# A minibinder for the ascorbate-specific EIIA component of Mycoplasma pneumoniae

The surface covered by this binder has two parts. A helical stretch offers mostly small or aliphatic side chains, while neighbouring loops add aromatic rings, polar groups and exposed backbone. Both belong to the ascorbate-specific PTS system EIIA component of Mycoplasma pneumoniae.

Target sequence: MTKLDFKAVLKQHHTVRLHQTAQDWKQAIQLCIHPLIAAKLVQPAYFDDILKSVAQYGPYFIIAENVAMPHAQNNGTVQQNCFSLVTLKEPVYFDNDPRPVRLLIGLAATSAAIHTTEALPQIAALVEDTQVVKDLLDCCDETSLFAVIDRVNLHKYLT

Starting binder, 65 residues: MISKKKLLRIGKEGQRKQPSFFGPLDIDKVENPEEYVEKHSEEIELVRKMVYALDPEFRKKFEKQ

All structures and binding effects described here are computed, and none is measured.

At the start, binder residues Pro19, Ser20 and Phe21 in helix 2 meet target Tyr60, Phe61, Ile63, His115 and Leu120. Binder helix 3 lies against the target's helical stretch and Tyr157. Every mutation is in the binder, and each mutant is compared with the parent sequence, the best design up to that point.

## Gln15Glu + Met50Ala

The predicted effect of Gln15Glu + Met50Ala is negative. In the parent sequence, Met50 in helix 3 rests against target Leu120, Pro121, Ala124 and Tyr157, while Gln15 in helix 1 has no lasting contact. The mutant cannot be placed reliably, but alanine plausibly leaves that hydrophobic patch uncovered.

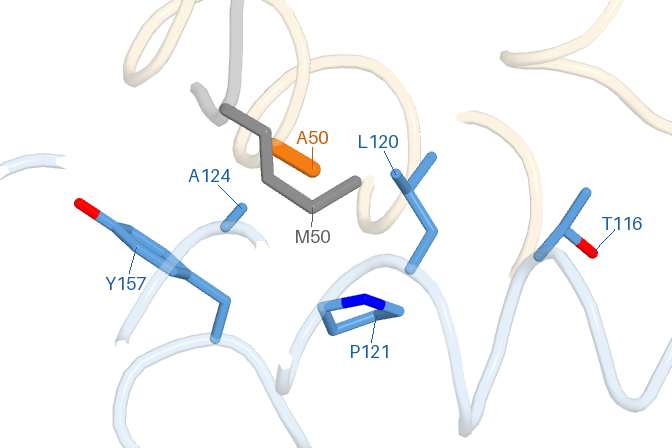
Met50Ala, with the old side chain gray, the new one orange, and target residues including Leu120, Pro121, Ala124 and Tyr157 blue. The close-ups each come from a single predicted structure, whose polar contacts are dashed; a bond that most other predictions lack is treated as absent in the text.

## Leu46Trp + Lys49Met

Leu46Trp + Lys49Met also has a negative predicted effect. Both original helix 3 residues lean on target Tyr157. Tryptophan may be too bulky here, and methionine removes a charge, but without a dependable model of the complex neither explanation can be checked.

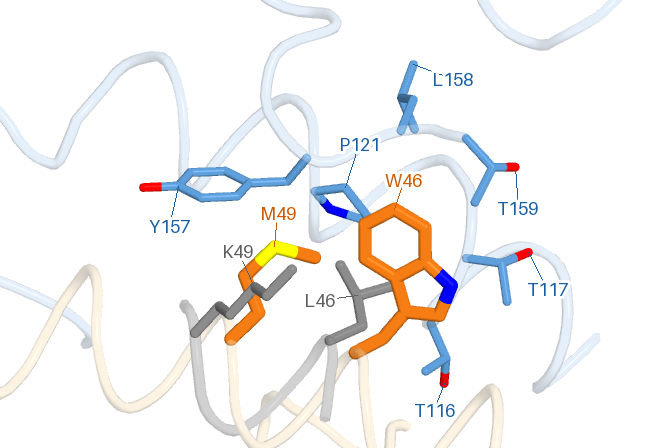
Leu46Trp and Lys49Met near target Thr117, Pro121 and Tyr157.

## Ser20Tyr + Phe22Ser

For Ser20Tyr + Phe22Ser, both in helix 2, the predicted effect is neutral. The binder shifts: residue 20 leaves target Tyr60, Phe61 and His115 for Thr116, and Ser22 forms a backbone-to-backbone hydrogen bond with target Gln73. Binder Pro19 finds new partners, while Phe21 loses target Ile63 and Leu120. Gains and losses appear to cancel, and the parent sequence stays.

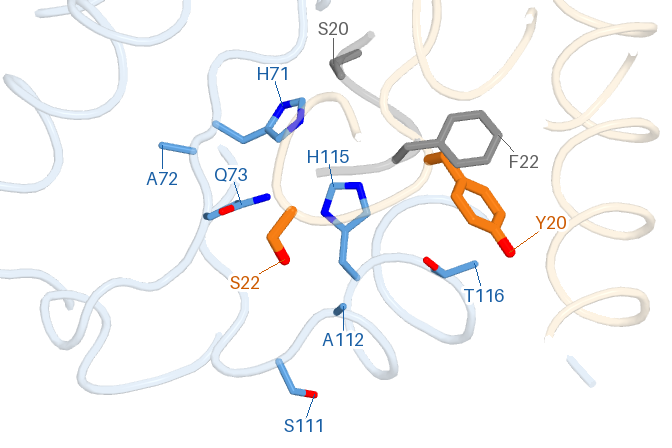
Ser20Tyr and Phe22Ser near target Gln73, His115 and Thr116, with the old binder superposed on the new pose.

## Lys39Glu + Met50Ala

Combining Lys39Glu with Met50Ala gives a negative predicted effect and no trustworthy placement. Lys39 in helix 3 has no persistent target partner to lose. Alanine at position 50 has now fared poorly with two different companions, which points to the missing methionine packing as the likely cause.

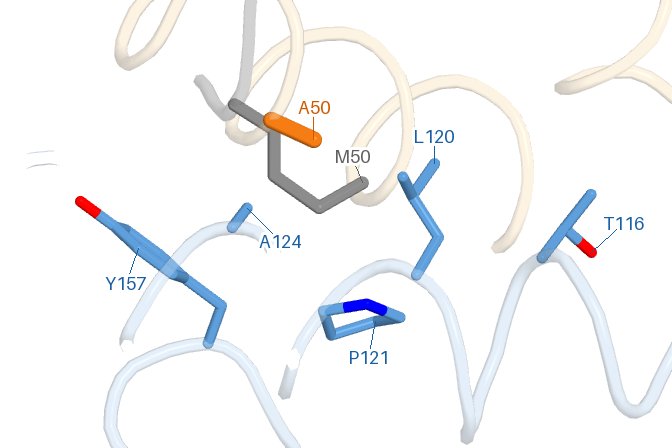
Met50Ala facing target Leu120, Pro121, Ala124 and Tyr157.

## Gln18Glu + Ser20Leu

The prediction for Gln18Glu + Ser20Leu is negative. Loop residue Gln18 originally hydrogen-bonds to the backbone of target Ile63, and Ser20 fits against target Tyr60 and Phe61. Glutamate lacks the amide's donor group and leucine needs more room. Either could matter, though the mutant's geometry is uncertain.

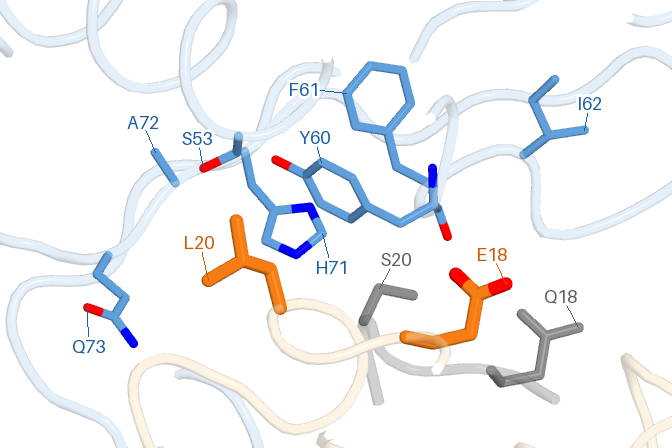
Gln18Glu and Ser20Leu near target Tyr60, Phe61 and Ile62.

## Glu34Asp + Leu46Ile

Glu34Asp + Leu46Ile, a conservative pair in helix 3, is neutral in predicted effect and is not kept. Glu34 has no regular contact, while Leu46 touches target Tyr157. The mutant has no well-defined pose to show whether isoleucine does the same.

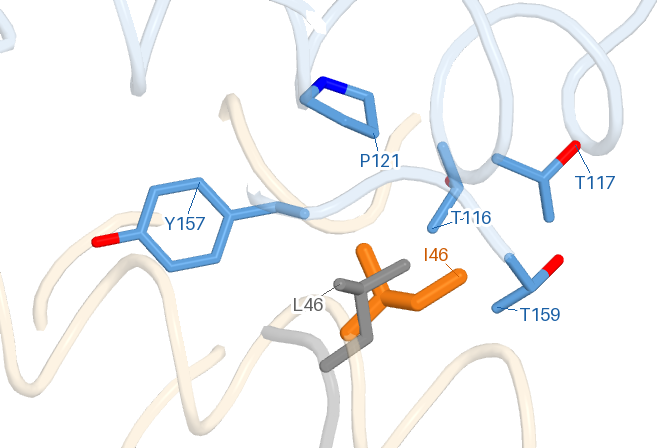
Leu46Ile near target Thr117, Pro121 and Tyr157.

## Pro24Tyr + Asp26Glu

Pro24Tyr + Asp26Glu has a large positive predicted effect. In the loop after helix 2, Pro24 meets target Gln73 and Ala112, whereas Tyr24 reaches His71, Ala112 and His115. Binder Leu54 also gains target Ala64. Residue 26 makes no steady contact in either form, so the broad aromatic ring, well suited to packing against histidines, is the likelier contributor. Both mutations are carried forward.

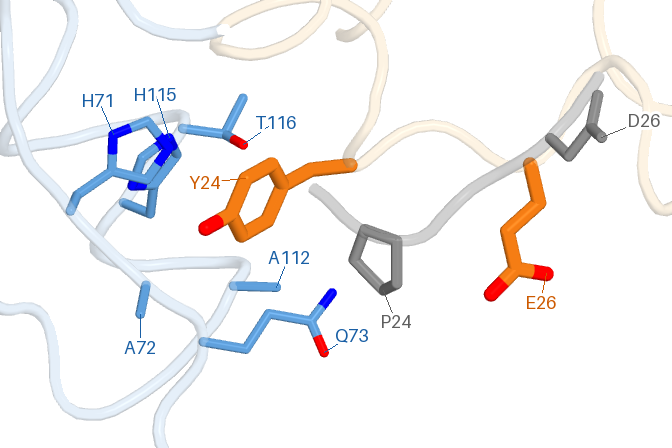
Pro24Tyr and Asp26Glu with target His71, Ala112 and His115, the old binder superposed on the new pose.

## Ser20Ala + Leu25Phe + Met50Leu

With Ser20Ala + Leu25Phe + Met50Leu the predicted effect is positive, and all three enter the parent sequence. Ala20 gives up serine's hydrogen bond to the target Tyr60 backbone but keeps its own backbone bond to target His115. Loop residue Phe25 grazes target Thr116, Leu50 retains methionine's partners, and Gln18 loses its hydrogen bond. Tyr24 adds packing against target Gln73, but the contacts do not single out a cause.

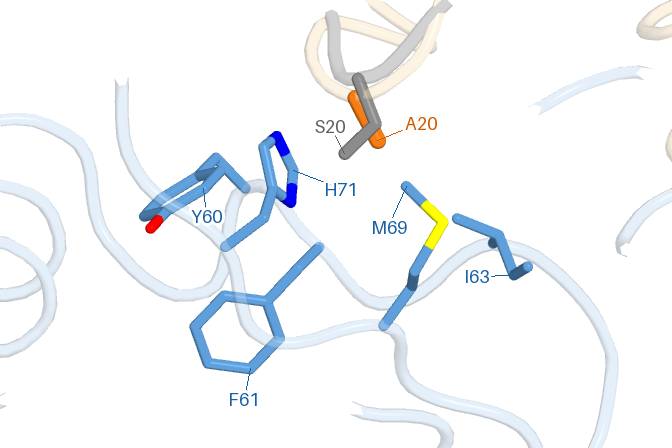
Ser20Ala beside target Tyr60, Phe61 and Ile63.

## Gln18Trp + Tyr24Leu

The net predicted effect of Gln18Trp + Tyr24Leu is neutral, so neither is adopted. In this parent sequence, Tyr24 hydrogen-bonds to the target Ala72 backbone and lies against Gln73, Ala112 and His115. Leucine trades these for target Thr116. Trp18 meanwhile settles on target Ile63, a hydrophobic contact that may compensate.

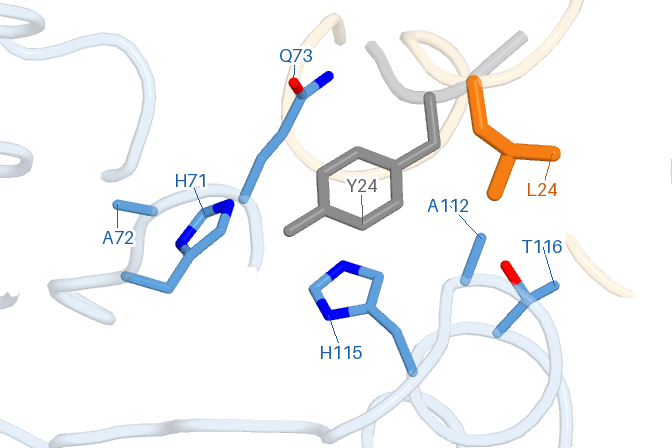
Tyr24Leu among target Ala72, Gln73, His115 and Thr116.

## Gln18His + Ile44Val

A slightly positive predicted effect follows Gln18His + Ile44Val, and both are retained. Gln18 only brushes target Ile62 and Ile63, and histidine has no stable contact. Nor does residue 44 in helix 3, before or after. The contacts leave this small gain unexplained.

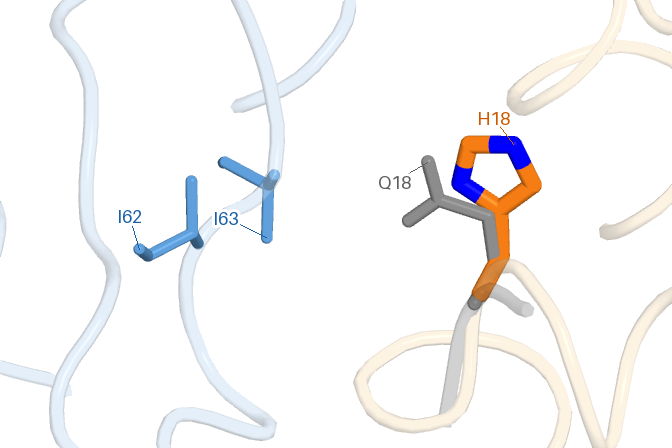
Gln18His near target Ile62 and Ile63.

## His40Asn + Leu50Met

His40Asn + Leu50Met is predicted to be neutral, leaving the parent sequence unchanged. Residue 40 in helix 3 does not engage the target, and methionine covers the same target patch as leucine. The two unbranched-at-the-base, similarly sized hydrophobic side chains seem about equally suitable.

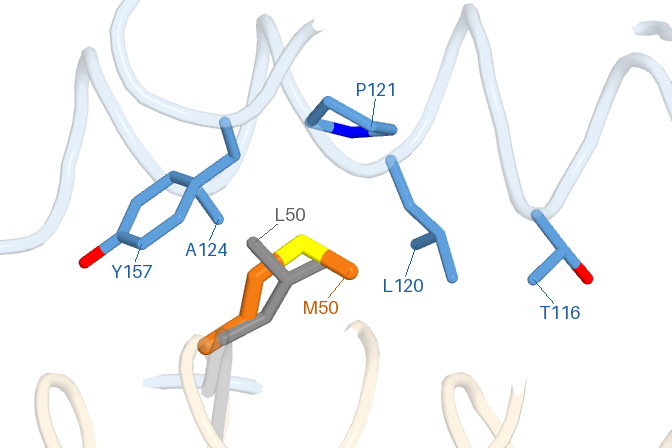
Leu50Met against target Leu120, Pro121, Ala124 and Tyr157.

## Ala20Met + Tyr24Ser

For Ala20Met + Tyr24Ser, the predicted effect is strongly negative. Ser24 scarcely reaches target Gln73 and loses the ring's packing and hydrogen bond. Met20 contacts target Tyr60 and Ile63, while binder Pro19 and Phe21 lose those respective partners. Methionine may therefore displace its neighbours just as serine weakens the loop's hold.

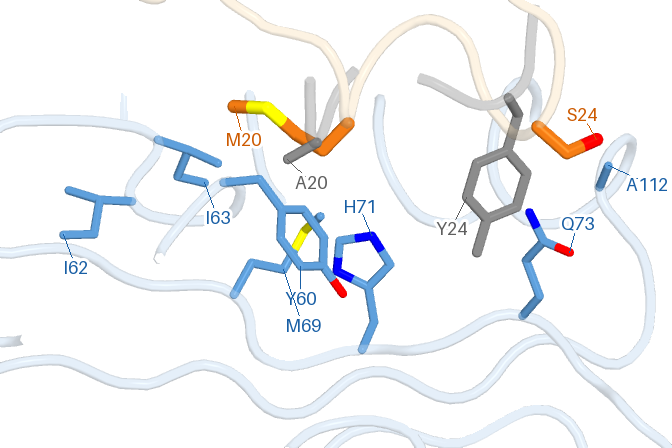
Ala20Met and Tyr24Ser with target Tyr60, Ile63, Gln73 and Ala112.

## Gly11Ala + Leu50Ile + Gln65Glu

Gly11Ala + Leu50Ile + Gln65Glu produces a large negative predicted effect. Ile50 no longer reaches target Leu120, and Ala20 loses its backbone bond to target His115. Isoleucine branches close to the backbone and may seat helix 3 differently. Positions 11, in helix 1, and 65, at the chain end, lack steady contacts, although indirect effects remain possible.

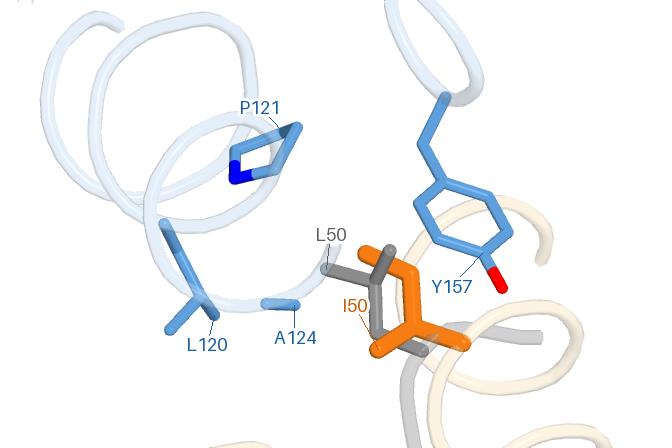
Leu50Ile beside target Leu120, Pro121, Ala124 and Tyr157.

## Gln15Lys + Pro56Glu

The predicted effect of Gln15Lys + Pro56Glu is slightly positive, and the pair joins the parent sequence. Neither site, in helices 1 and 4 respectively, holds the target before or after, so contacts offer no explanation. A change in helix stability or surface charge is conceivable.

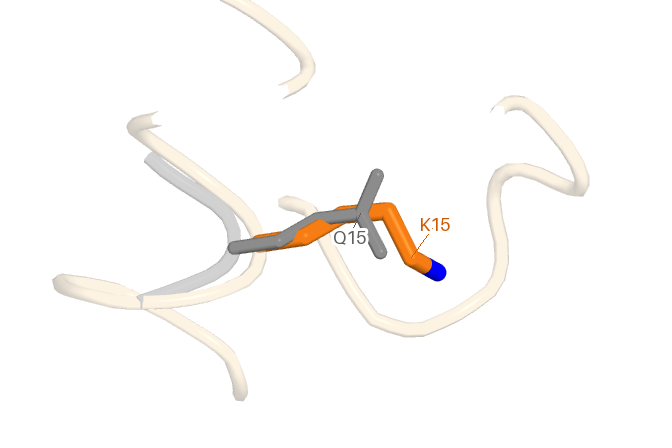
Gln15Lys, with no target residue near enough to draw.

## Tyr24Pro + Leu46Ile

Tyr24Pro + Leu46Ile is strongly negative in predicted effect. Proline only skims target Ala112, His115 and Thr116, in place of tyrosine's fuller packing. Residue 46 moves from target Thr117 and Pro121 to Thr159. Since Leu46Ile appears earlier in a neutral pair, loss of the ring is the more probable cause.

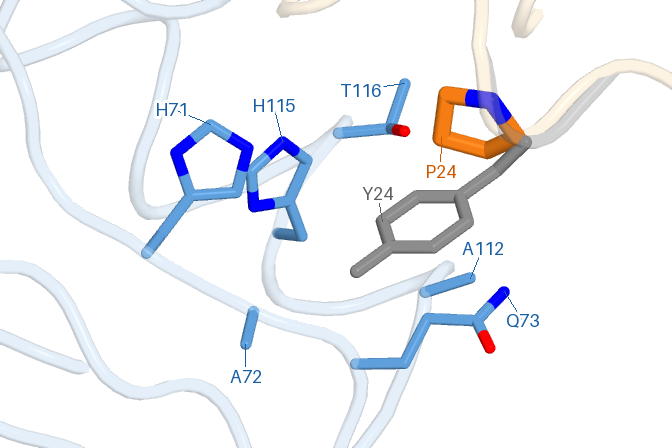
Tyr24Pro near target Gln73, Ala112 and His115.

## Ala20Ser + Leu50Ala

A large negative predicted effect accompanies Ala20Ser + Leu50Ala. Serine regains its hydrogen bond to the target Tyr60 backbone, but Ala50 keeps only a glancing contact with target Ala124. One restored polar bond seems unable to offset the uncovered hydrophobic patch, consistent with the earlier Ala50 mutants.

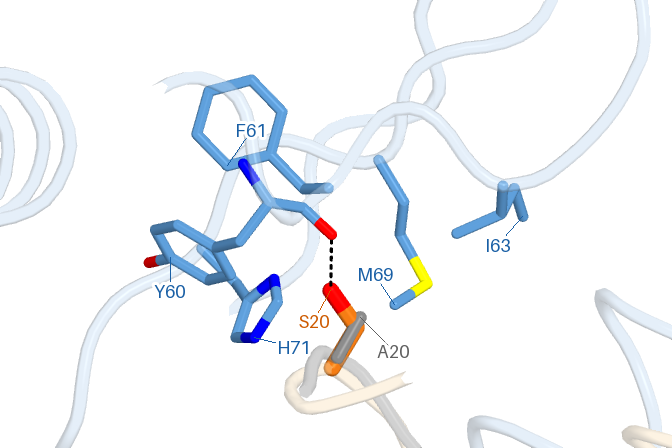
Ala20Ser next to target Tyr60, Phe61 and Ile63.

## Tyr24Asn + Leu50Met

Tyr24Asn + Leu50Met has a slightly negative predicted effect and is set aside. Asn24 hydrogen-bonds to target Gln73 and still meets Ala112, but loses His115. Met50 preserves leucine's contacts. The new polar bond may partly make up for the missing ring.

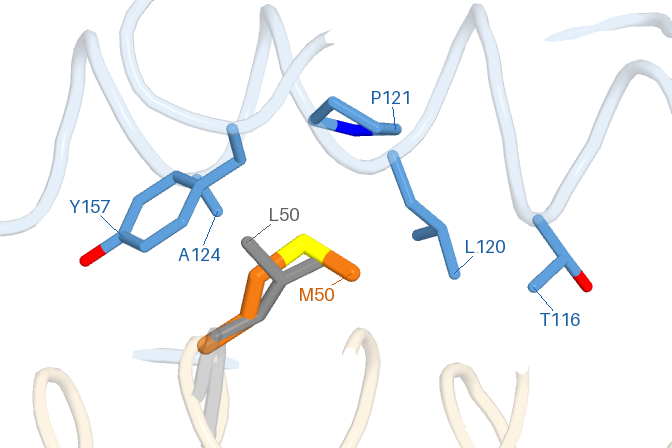
Leu50Met with target Leu120, Pro121, Ala124 and Tyr157.

## The resulting design

The best design overall carries Gln15Lys + Gln18His + Ser20Ala + Pro24Tyr + Leu25Phe + Asp26Glu + Ile44Val + Met50Leu + Pro56Glu. Relative to the start, the predicted effect is large and positive, and the interface is modelled with confidence.

Final sequence: MISKKKLLRIGKEGKRKHPAFFGYFEIDKVENPEEYVEKHSEEVELVRKLVYALDEEFRKKFEKQ

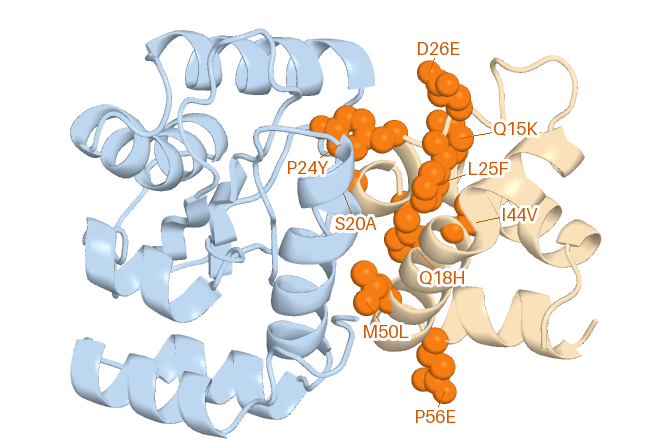
The final complex, with the target pale blue, the binder pale orange and side chains that differ from the start as orange spheres.

## What this target wants from a binder

The predictions favor two main anchors, although each is inferred from mutations made in combination. One is leucine or methionine at binder position 50, covering target Leu120, Pro121, Ala124 and Tyr157, with binder Leu46, Ala53 and Leu54 extending the helical contact. The other is tyrosine at binder position 24, spread over target Gln73, Ala112 and His115. Leucine there breaks even alongside Trp18, and the asparagine mutant falls only a little short.

In helix 2, the favored arrangement has a small Ala20 bonding through its backbone to target His115, leaving binder Pro19 against target Tyr60 and binder Phe21 against target Ile63 and Leu120. No mutant with a bulky residue 20 improves on its parent sequence. Above all, the predictions argue against alanine or isoleucine at binder position 50, and against proline or serine at binder position 24.